# Reviewing a nanobody against the aromatic strand of bL21c

The residue to notice first on this target is a phenylalanine in the middle of a run of three aromatics. The target is the chloroplast-type large ribosomal subunit protein bL21c from Pavlovaceae.

Target sequence: MNYAIVEACGKQYWFEPGFFYEVDRLVGTEPGDKISFNKILLVREGETSKLGKPCLKDITVNATVMRHSLDKKVVVFKMRPKKRSRFKTGFRRKITRIHIDSIT

That residue is Phe20, with Phe19 and Tyr21 on either side. Arg67, Arg97 and His99 are also part of the site, and so are two acids, Glu16 and Asp101. A binder here has to satisfy greasy rings and positive charge at once.

The binder is a nanobody, numbered sequentially along the chain shown rather than by an antibody scheme. Every edit is made to it, never to the target.

Starting binder sequence: QVQLQESGGGLVQPGGSLRLSCAASGSFSSDYYMGWYRQAPGKQREQVATIDDGGYTYYADSVKGRFTISRDNAKNTVYLQMNSLKPEDTAVYYCNAYDPVRFRREGGSWGQGTQVTVSS

The two are predicted to dock like this:
């Protein structure tokens, strides 16, 4: 099993090559863009692991931006215990779907 | 929990076509991402094509322009149309389905595989 733990935008992600993942919106990217993650905390290759101190400097995770979207979840504003006085809102988290191309 | 059944493999001449199908059952939902992977003897499994829940697709460079992945959510089925087949496409083709939200690989399921052989 090959995977990397990557830090991006203040979060840690578990990435395996050949799969799509949802991450927080990657501002400034468009579908089709090739991107790289350089903050690699851990890489596992088969039975071998390499742990960063704090990051592995020779490892890059390459990905392709697939699309941007909103999460379908709705976070309801809770104005209770006070009544809703101004407005109601729907909230959806901004995400980017990426494909993990390789770990090099 | 998710069961996957591939079909449509077989023997075909170079330049020929095949259509693979994979039916999902069990705890499957249309939110799952689905894909096709292949493994030739003595080689590591490689990605062929993946399709997300909205129909967005990704293809390996070696198959771009020749293979098309599609899905029919009413039938819980993913397809791989393979055109212009080459001997190097010979492999066991596996269907995969997974939940992209759960970050963990334990949510993924694999089919048993179907053999595709391209030989003159």
């Amino acid at each position: 099993m090959n995977y990397a733990i990557v830090e991006a935008c203040g979060k840690q992600y578990w990435f395996e090559p050949g799969f799509f993942y949802e991450v927080d919106r990657l501002v400034g990217t468009e579908p089709g863009d090739k991107i790289s993650f350089n903050k690699i905390l851990l890489v596992r290759e088969g039975e071998t692991s390499k742990l960063g101190k704090p990051c592995l400097k020779d490892i890059t995770v390459n990905a392709t931006v697939m699309r941007h979207s909103l999460d379908k979840k709705v976070v309801v504003f809770k104005m209770r215990p006070k009544k809703r006085s101004r407005f109601k809102t729907g909230f959806r988290r901004k995400i980017t779907r990426i494909h993990i191309d390789s770990i090099t | 929990q998710v069961q996957l059944q591939e079909s449509g493999g077989g023997l075909v001449q170079p330049g020929g076509s095949l259509r693979l199908s994979c039916a999902a059952s069990g705890s499957f939902s249309s939110d799952y991402y689905m894909g096709w992977y292949r493994q030739a003897p003595g080689k590591q499994r490689e990605q062929v094509a993946t399709i997300d829940d909205g129909g967005y697709t990704y293809y390996a460079d070696s198959v771009k322009g020749r293979f098309t992945i599609s899905r029919d959510n009413a039938k819980n089925t993913v397809y791989l149309q393979m055109n212009s087949l080459k001997p190097e496409d010979t492999a066991v083709y596996y269907c995969n389905a997974y939940d992209p939200v759960r970050f963990r690989r334990e949510g993924g399921s694999w089919g048993q595989g179907t053999q595709v052989t391209v030989s003159s």

Everything said here about structure and binding is computed; none of it has been measured in a laboratory. The starting binder has no reliably predicted placement on the target, so its contacts cannot be described. It serves as the first current lead.

## Trial 1: Asp53Glu/Gly54Asp/Tyr98Phe/Arg105Ile

The first two edits sit in CDR2, the others in CDR3. Together they lengthen one acid, add another, remove a tyrosine hydroxyl and replace a positive charge with a greasy chain. What the old residues touched is unknown.

According to the prediction, the four edits make the binder worse at holding the target. The variant has no trustworthy placement either, so contacts cannot explain the result. The starting binder remains the current lead.

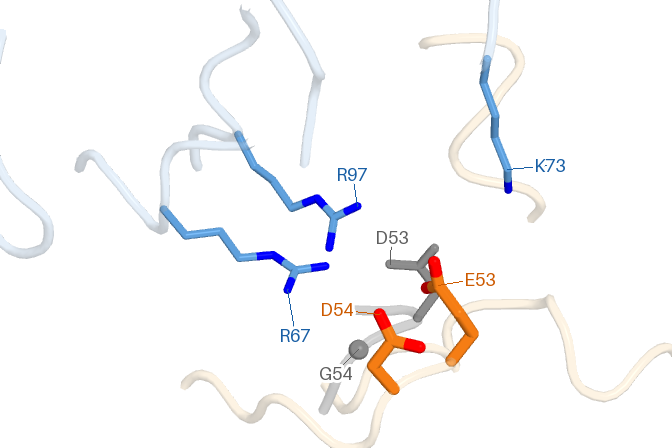
Close-up of Asp53Glu and Gly54Asp, old side chains gray and new ones orange, with target residues Arg67, Lys73 and Arg97 in blue. Only one of the repeated predictions is pictured each time, with dashes for its possible hydrogen bonds; a bond that most other predictions lack is treated as absent in the text.

## Trial 2: Thr50Leu/Tyr56Ile/Tyr58Val/Tyr98Leu

Three CDR2 edits and one in CDR3 trade polar or aromatic side chains for aliphatic ones. The old contacts are again unknown.

The variant, set against the current lead, is predicted to be a weaker binder of the target. Its placement is as uncertain as before, and no cause can be read from it. None of the edits is kept.

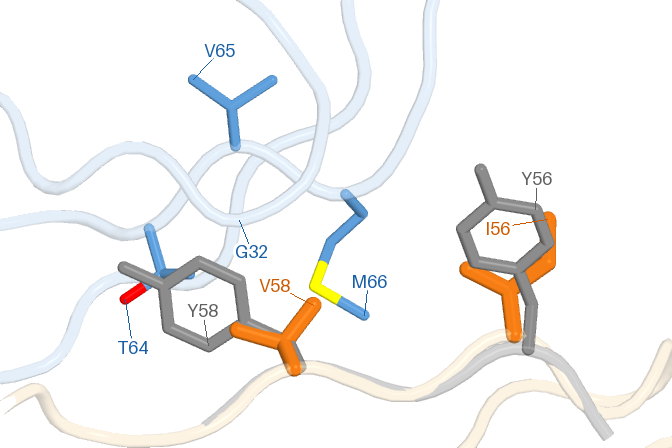
Close-up of Tyr58Val and Tyr56Ile, the old binder laid onto the new pose, with target residues Gly32, Thr64, Val65 and Met66.

## Trial 3: Tyr33Phe/Pro100Ile

Tyr33 in CDR1 loses its hydroxyl, and Pro100 in CDR3 becomes a flexible, greasy isoleucine. Neither old residue has a known contact.

The variant shows improved predicted binding to the target, and a usable interface can now be described. Phe33 lies against the target's Phe20 and Arg97, while Ile100 reaches Phe20, Tyr21 and Glu22. Added greasy contact with the aromatic strand is a plausible reason, though the edits cannot be separated. Both are kept, in a new current lead.

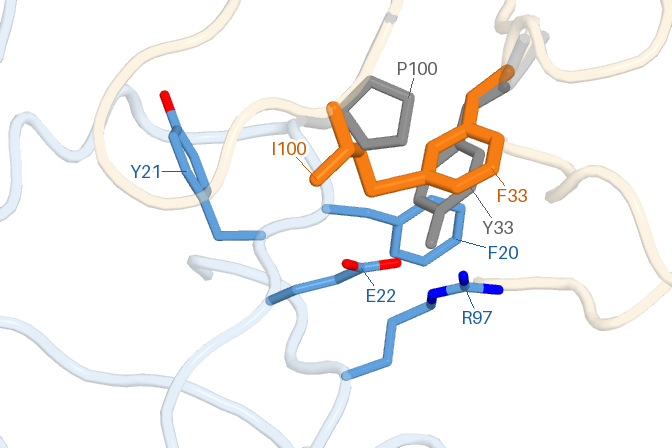
Close-up of Tyr33Phe and Pro100Ile with target residues Phe20, Tyr21, Glu22 and Arg97.

## Trial 4: Tyr58Phe/Phe103Tyr

In the current lead, Tyr58 in CDR2 rests against the target's Phe20, Thr64, Met66 and His99 and hydrogen-bonds to Asp101. Phe103 in CDR3 covers Lys11 and Tyr13, and its backbone pairs with that of Trp14.

If both edits were made, binding to the target would probably be compromised. Phe58 keeps contact only with His99 and Asp101, without the hydrogen bond. Tyr103 keeps its old contacts and adds a hydrogen bond to Lys11. The lost polar partner for Asp101 may matter, but the pair hides each edit's share. The current lead stands.

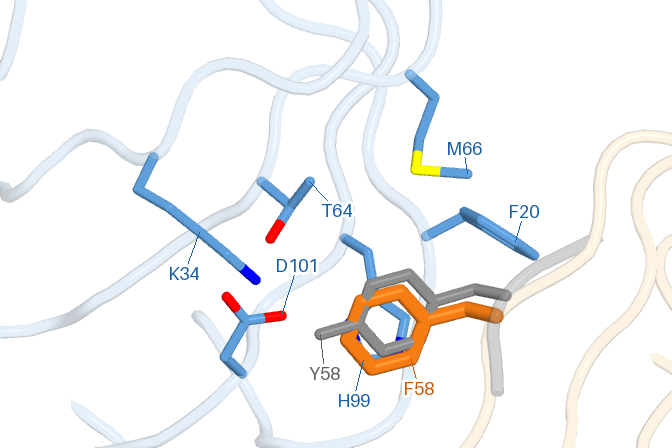
Close-up of Tyr58Phe with target residues Phe20, Lys34, Thr64, Met66, His99 and Asp101.

## Trial 5: Asp53Glu/Tyr58Phe

Asp53 in CDR2 forms salt bridges with the target's Arg67 and Arg97. Tyr58 makes the contacts described in the previous trial, including the bond to Asp101.

After the two edits, the binder is predicted to hold the target more loosely. Glu53 keeps both salt bridges, and Phe58 keeps its greasy neighbors but loses the hydrogen bond to Asp101. That loss is the clearest change near the edits and a reasonable suspect. The current lead is unchanged.

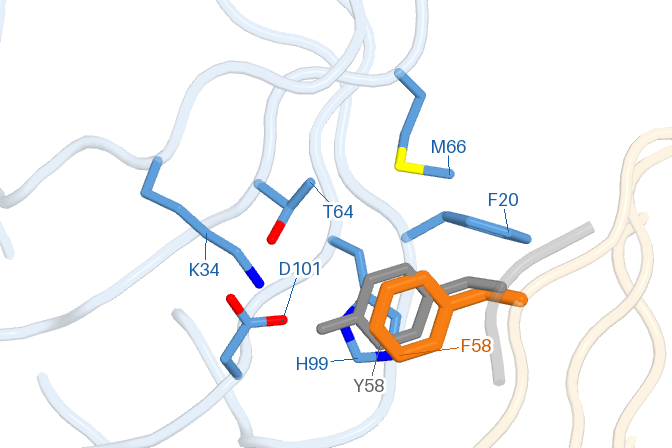
Close-up of Tyr58Phe, here paired with Asp53Glu, with target residues Phe20, Lys34, Thr64, Met66, His99 and Asp101.

## Trial 6: Asp31Glu/Asp52Asn/Tyr56Val/Asn96Pro

Asp31 in CDR1 has a salt bridge with the target's Lys72. In CDR2, Asp52 touches Phe20 and bridges Arg67 and Arg97, while Tyr56 lies on Arg67. Asn96 in CDR3 only grazes Phe19.

According to the prediction, this set makes the binder far worse at holding the target, and no dependable placement survives. Asn52 lacks the charge that answered two arginines, which may contribute, but four simultaneous edits prevent any firm assignment. The current lead stays.

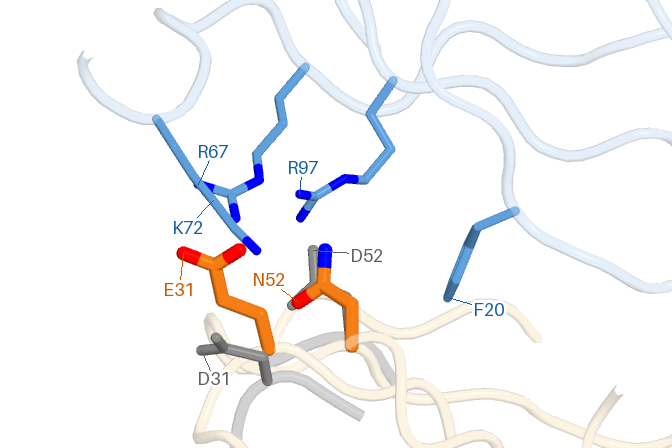
Close-up of Asp52Asn and Asp31Glu, the variant laid onto the earlier design's pose, with target residues Phe20, Arg67, Lys72 and Arg97.

## Trial 7: Asp52Ala/Tyr98Asn

Asp52 again supplies its salt bridges to the target's Arg67 and Arg97. Tyr98 in CDR3 lies on Phe19, and its side chain hydrogen-bonds to the backbone of Phe20.

The variant, set against the current lead, is predicted to be a much weaker binder of the target, with no reliable placement. Alanine removes a negative charge and asparagine removes an aromatic ring, so either loss could be responsible. Neither edit is adopted.

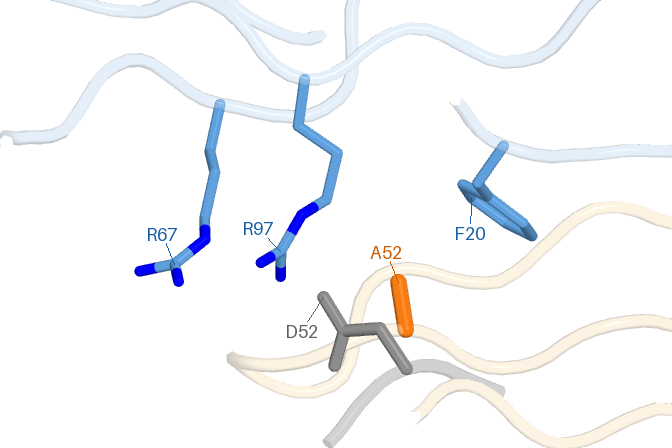
Close-up of Asp52Ala with target residues Phe20, Arg67 and Arg97.

## Trial 8: Tyr56Glu/Tyr98Lys

Tyr56 lies on the target's Arg67; Tyr98 covers Phe19 and bonds to the backbone of Phe20. The edits replace both rings with charged chains.

The variant shows reduced predicted binding to the target. Lys98 gains a salt bridge with Glu16 and still covers Phe19, but the bond to Phe20 is gone. Glu56 makes only marginal contact with Phe20, Met66 and Arg67, and the unedited Asp52 loses its bridge to Arg67. The new charge pair apparently does not repay these losses. The current lead holds.

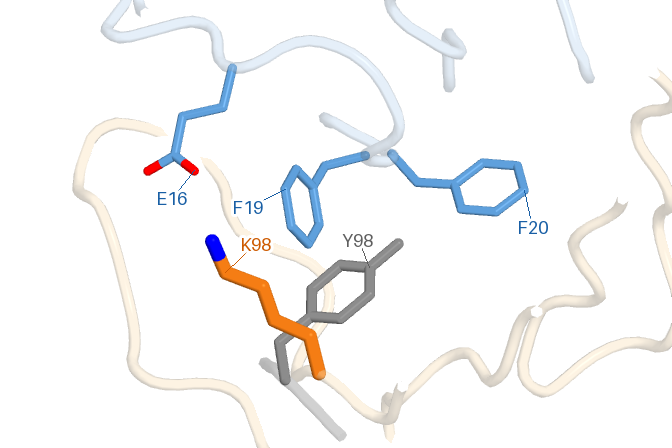
Close-up of Tyr98Lys with target residues Glu16, Phe19 and Phe20.

## Trial 9: Arg104Glu/Arg105Tyr

Both residues are in CDR3. Arg104 lies against the target's Trp14, while Arg105 forms a salt bridge with Glu16 and contacts Phe19 and Tyr21.

If these edits were made, binding to the target would probably be severely compromised. The predicted placement is lost. Tyrosine cannot supply the positive charge that Glu16 had, a likely part of the cost, though Arg104Glu also reverses a charge. The current lead stays in place.

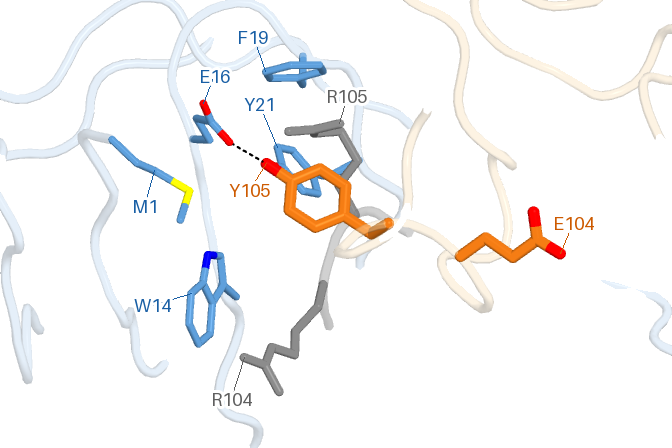
Close-up of Arg105Tyr and Arg104Glu with target residues Met1, Trp14, Glu16, Phe19 and Tyr21.

## Trial 10: Asn96Ser/Tyr98Arg

Asn96 has only slight contact with the target's Phe19. Tyr98 covers that same ring and bonds to the backbone of Phe20.

After these edits, the binder is predicted to hold the target far more loosely, without a believable placement. Arginine brings charge where the tyrosine offered an aromatic ring to Phe19, which may be the larger disturbance; the paired serine leaves that unproven. Nothing is carried over.

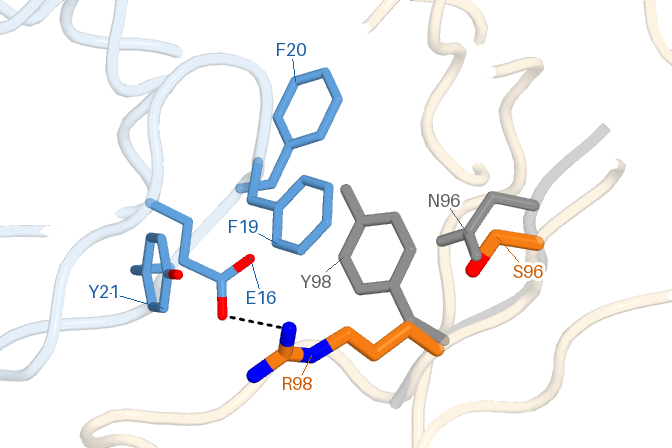
Close-up of Tyr98Arg and Asn96Ser with target residues Glu16, Phe19, Phe20 and Tyr21.

## Trial 11: Asp52Ile/Arg105Gln

Asp52 pairs with the target's Arg67 and Arg97. Arg105 pairs with Glu16 and touches Phe19 and Tyr21.

According to the prediction, the two edits make the binder far worse at holding the target, and its placement dissolves. Both replacements are uncharged, so salt bridges at two separate points lose their binder half. That fits the size of the drop without saying which counts more. The current lead is retained.

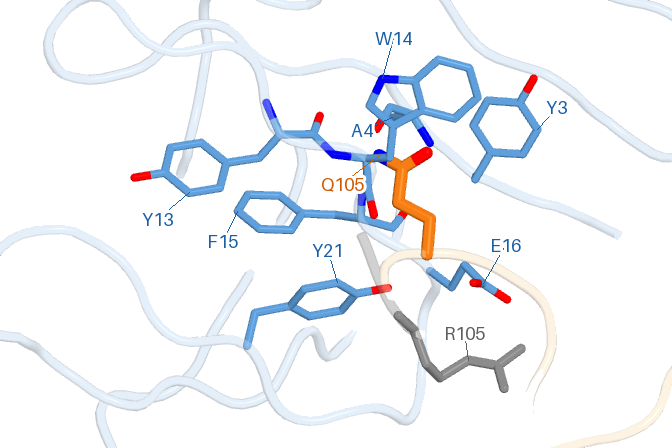
Close-up of Arg105Gln, the variant laid onto the earlier design's pose, with target residues Tyr3, Ala4, Tyr13, Trp14, Phe15, Glu16 and Tyr21.

## Trial 12: Arg102Gly/Phe103Trp

Arg102 in CDR3 has mixed surroundings: a salt bridge with the target's Asp24, but also Lys11 and Arg93, two positive charges, nearby. Phe103 covers Lys11 and Tyr13 and pairs through its backbone with Trp14.

The variant, set against the current lead, is predicted to be a weaker binder of the target. Gly102 has faint contact with Glu22 alone. Trp103 touches Tyr13 and Trp14, keeping the backbone bond but leaving Lys11. Losing the bridge to Asp24 may outweigh relief from the like charges. The edits are dropped.

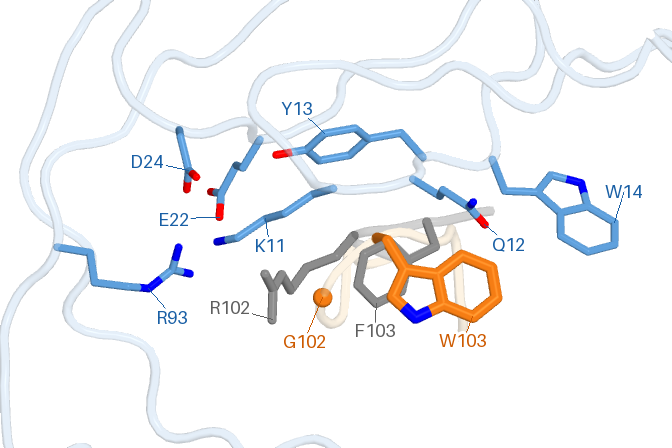
Close-up of Phe103Trp and Arg102Gly with target residues Lys11, Gln12, Tyr13, Trp14, Glu22, Asp24 and Arg93.

## Trial 13: Phe103Val/Arg105Trp

Phe103 covers the target's Lys11 and Tyr13, with its backbone bonded to Trp14. Arg105 holds Glu16 and touches Phe19 and Tyr21.

The variant shows greatly reduced predicted binding to the target, and no clear placement remains. Tryptophan is large and aromatic but carries no charge for Glu16; valine is smaller than phenylalanine. Either could hurt. The current lead survives.

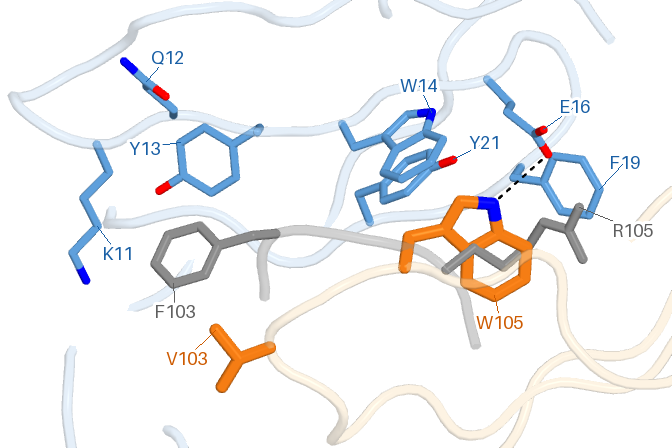
Close-up of Arg105Trp and Phe103Val with target residues Lys11, Gln12, Tyr13, Trp14, Glu16, Phe19 and Tyr21.

## Trial 14: Tyr98Trp/Ile100Leu

Tyr98 covers the target's Phe19 and bonds to the backbone of Phe20. Ile100 touches Phe20, Tyr21 and Glu22.

If both edits were made, binding to the target would probably be compromised. Trp98 covers Phe19 and Phe20 but lacks the hydrogen bond, and Leu100 no longer reaches Phe20. Arg102, though unedited, loses its bridge to Asp24. The missing bond at position 98 is one plausible cause. The current lead remains.

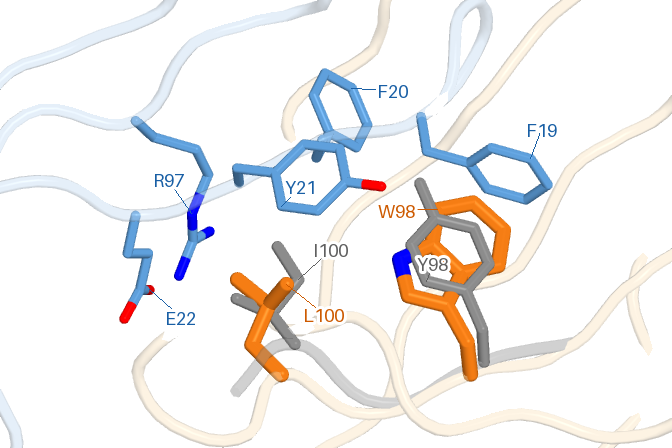
Close-up of Ile100Leu and Tyr98Trp with target residues Phe19, Phe20, Tyr21, Glu22 and Arg97.

## Trial 15: Asp31Gly/Tyr56Ser/Tyr58Ser/Arg102Lys

Asp31 bridges the target's Lys72, and Tyr56 lies on Arg67. Tyr58 spans Phe20, Thr64, Met66 and His99 while bonding to Asp101. Arg102 bridges Asp24 near Lys11 and Arg93.

After these edits, the binder is predicted to hold the target far more loosely, and its placement cannot be trusted. Two small serines replace two aromatic rings, a probable loss of contact area, but the other edits may share the blame. None is retained.

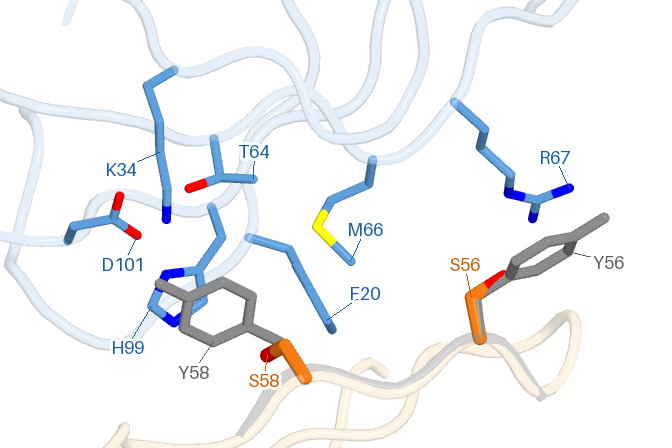
Close-up of Tyr58Ser and Tyr56Ser, the variant laid onto the earlier design's pose, with target residues Phe20, Lys34, Thr64, Met66, Arg67, His99 and Asp101.

## Trial 16: Phe33Leu/Asp53Asn/Tyr56Leu/Tyr58Pro

Phe33 touches the target's Phe20 and Arg97; Asp53 bridges Arg67 and Arg97; Tyr56 lies on Arg67. Tyr58 has its broad greasy contact and its bond to Asp101.

According to the prediction, this combination makes the binder far worse at holding the target, with no settled placement. It removes three aromatic rings and one negative charge, all of which had partners. The damage cannot be divided among them. The current lead is untouched.

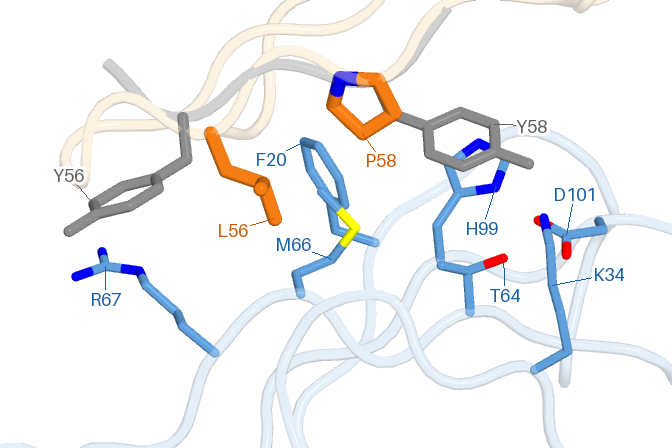
Close-up of Tyr58Pro and Tyr56Leu, the variant laid onto the earlier design's pose, with target residues Phe20, Lys34, Thr64, Met66, Arg67, His99 and Asp101.

## Trial 17: Phe103Tyr/Arg105Ile

Phe103 covers the target's Lys11 and Tyr13 and has the backbone bond to Trp14. Arg105 bridges Glu16 and touches Phe19 and Tyr21.

The variant, set against the current lead, is predicted to be a much weaker binder of the target, and its placement is lost. Isoleucine cannot pair with Glu16, which offers a likely reason, though Phe103Tyr may add to the harm. The current lead stays.

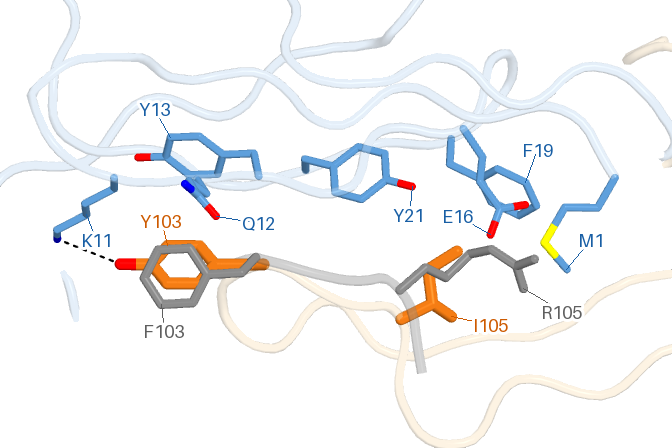
Close-up of Phe103Tyr and Arg105Ile with target residues Met1, Lys11, Gln12, Tyr13, Glu16, Phe19 and Tyr21.

## Trial 18: Asp53Glu/Gly54Asp/Tyr58Phe/Asp99Arg

Asp53 bridges the target's Arg67 and Arg97, and Gly54 scarcely meets Arg67. Tyr58 has its greasy contacts and the bond to Asp101. Asp99 in CDR3 has no lasting contact.

The variant shows improved predicted binding to the target. Asp54 now bridges Arg67, while Glu53 keeps Arg97 but sits near the like-charged Glu22. Phe58 retains its greasy contacts without the bond to Asp101; Arg99 touches nothing consistently. Since Asp53Glu/Tyr58Phe lost when tried as a pair, the gain probably depends on Asp54, Arg99 or both, and the new salt bridge favors Asp54. All four edits enter the new current lead.

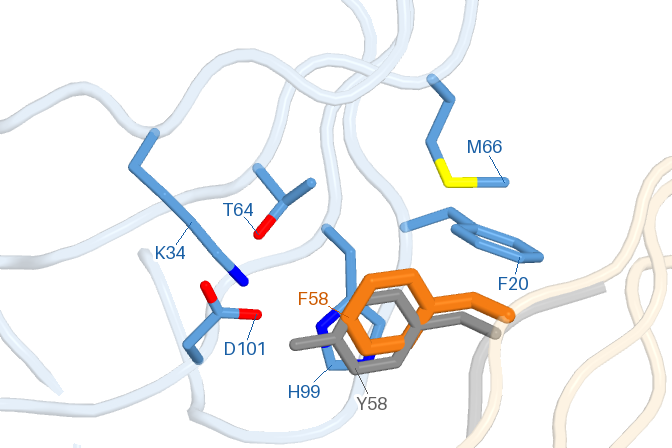
Close-up of Tyr58Phe, one of four edits made together, with target residues Phe20, Lys34, Thr64, Met66, His99 and Asp101.

## Trial 19: Phe58His/Val101Gly

Phe58 lies against the target's Phe20, Thr64, Met66 and His99 but has no hydrogen bond. Val101 in CDR3 has no lasting contact.

If both edits were made, binding to the target would probably be improved. His58 keeps all four neighbors and adds hydrogen bonds to His99 and Asp101. A ring that is also polar suits this mixed patch, a likely reason for the gain; Gly101 still touches nothing consistently, and its share is unknown. Both edits are kept.

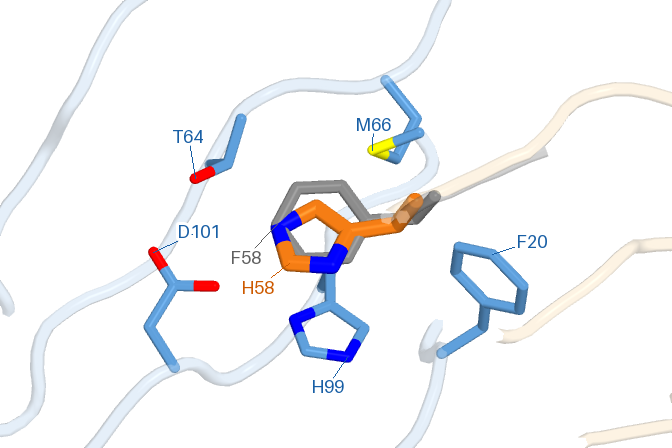
Close-up of Phe58His with target residues Phe20, Thr64, Met66, His99 and Asp101.

## The final design

The last current lead is the overall best, predicted to bind far better than the starting binder. Its modelled interface deserves moderate confidence. It carries Tyr33Phe, Asp53Glu, Gly54Asp, Tyr58His, Asp99Arg, Pro100Ile and Val101Gly.

Final binder sequence: QVQLQESGGGLVQPGGSLRLSCAASGSFSSDYFMGWYRQAPGKQREQVATIDEDGYTHYADSVKGRFTISRDNAKNTVYLQMNSLKPEDTAVYYCNAYRIGRFRREGGSWGQGTQVTVSS

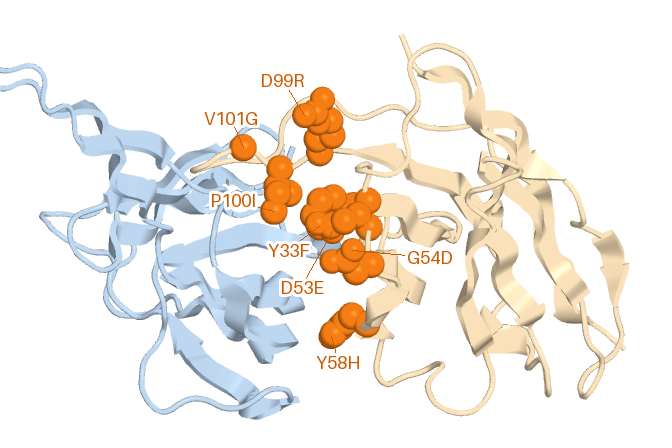
The whole final complex, target pale blue and binder pale orange, with side chains that differ from the start shown as orange spheres.

## What this target wants from a binder

The predictions favor acids in CDR2 facing the target's Arg67 and Arg97. Asp52 is the steadiest choice: asparagine, alanine and isoleucine there all came in sets that lost heavily. Glu53 and Asp54 complete the cluster, though both also appeared in a losing set.

Position 58 favors a ring that can hydrogen-bond, as tyrosine and histidine do; phenylalanine is tolerated in some company. Tyr56 is best left alone, since no replacement tried there belonged to a winning set.

In CDR3, the predictions favor Tyr98 for its ring on Phe19 and its bond to Phe20's backbone, and Arg105 for its charge opposite Glu16. Every substitution at either position lost, always alongside other edits. Phe103 also looks worth keeping, although the contacts do not fully explain why tyrosine fares poorly there. Phe33 and Ile100 supply greasy contact with the aromatic strand.

What to avoid is neutralizing the acids opposite the arginines, removing the charge at 105, or swapping the CDR2 rings for small or aliphatic chains. Arg102 remains an open question: it sits near the target's Lys11 and Arg93, yet both replacements tried there lost in company. Testing edits singly would settle much of this doubt.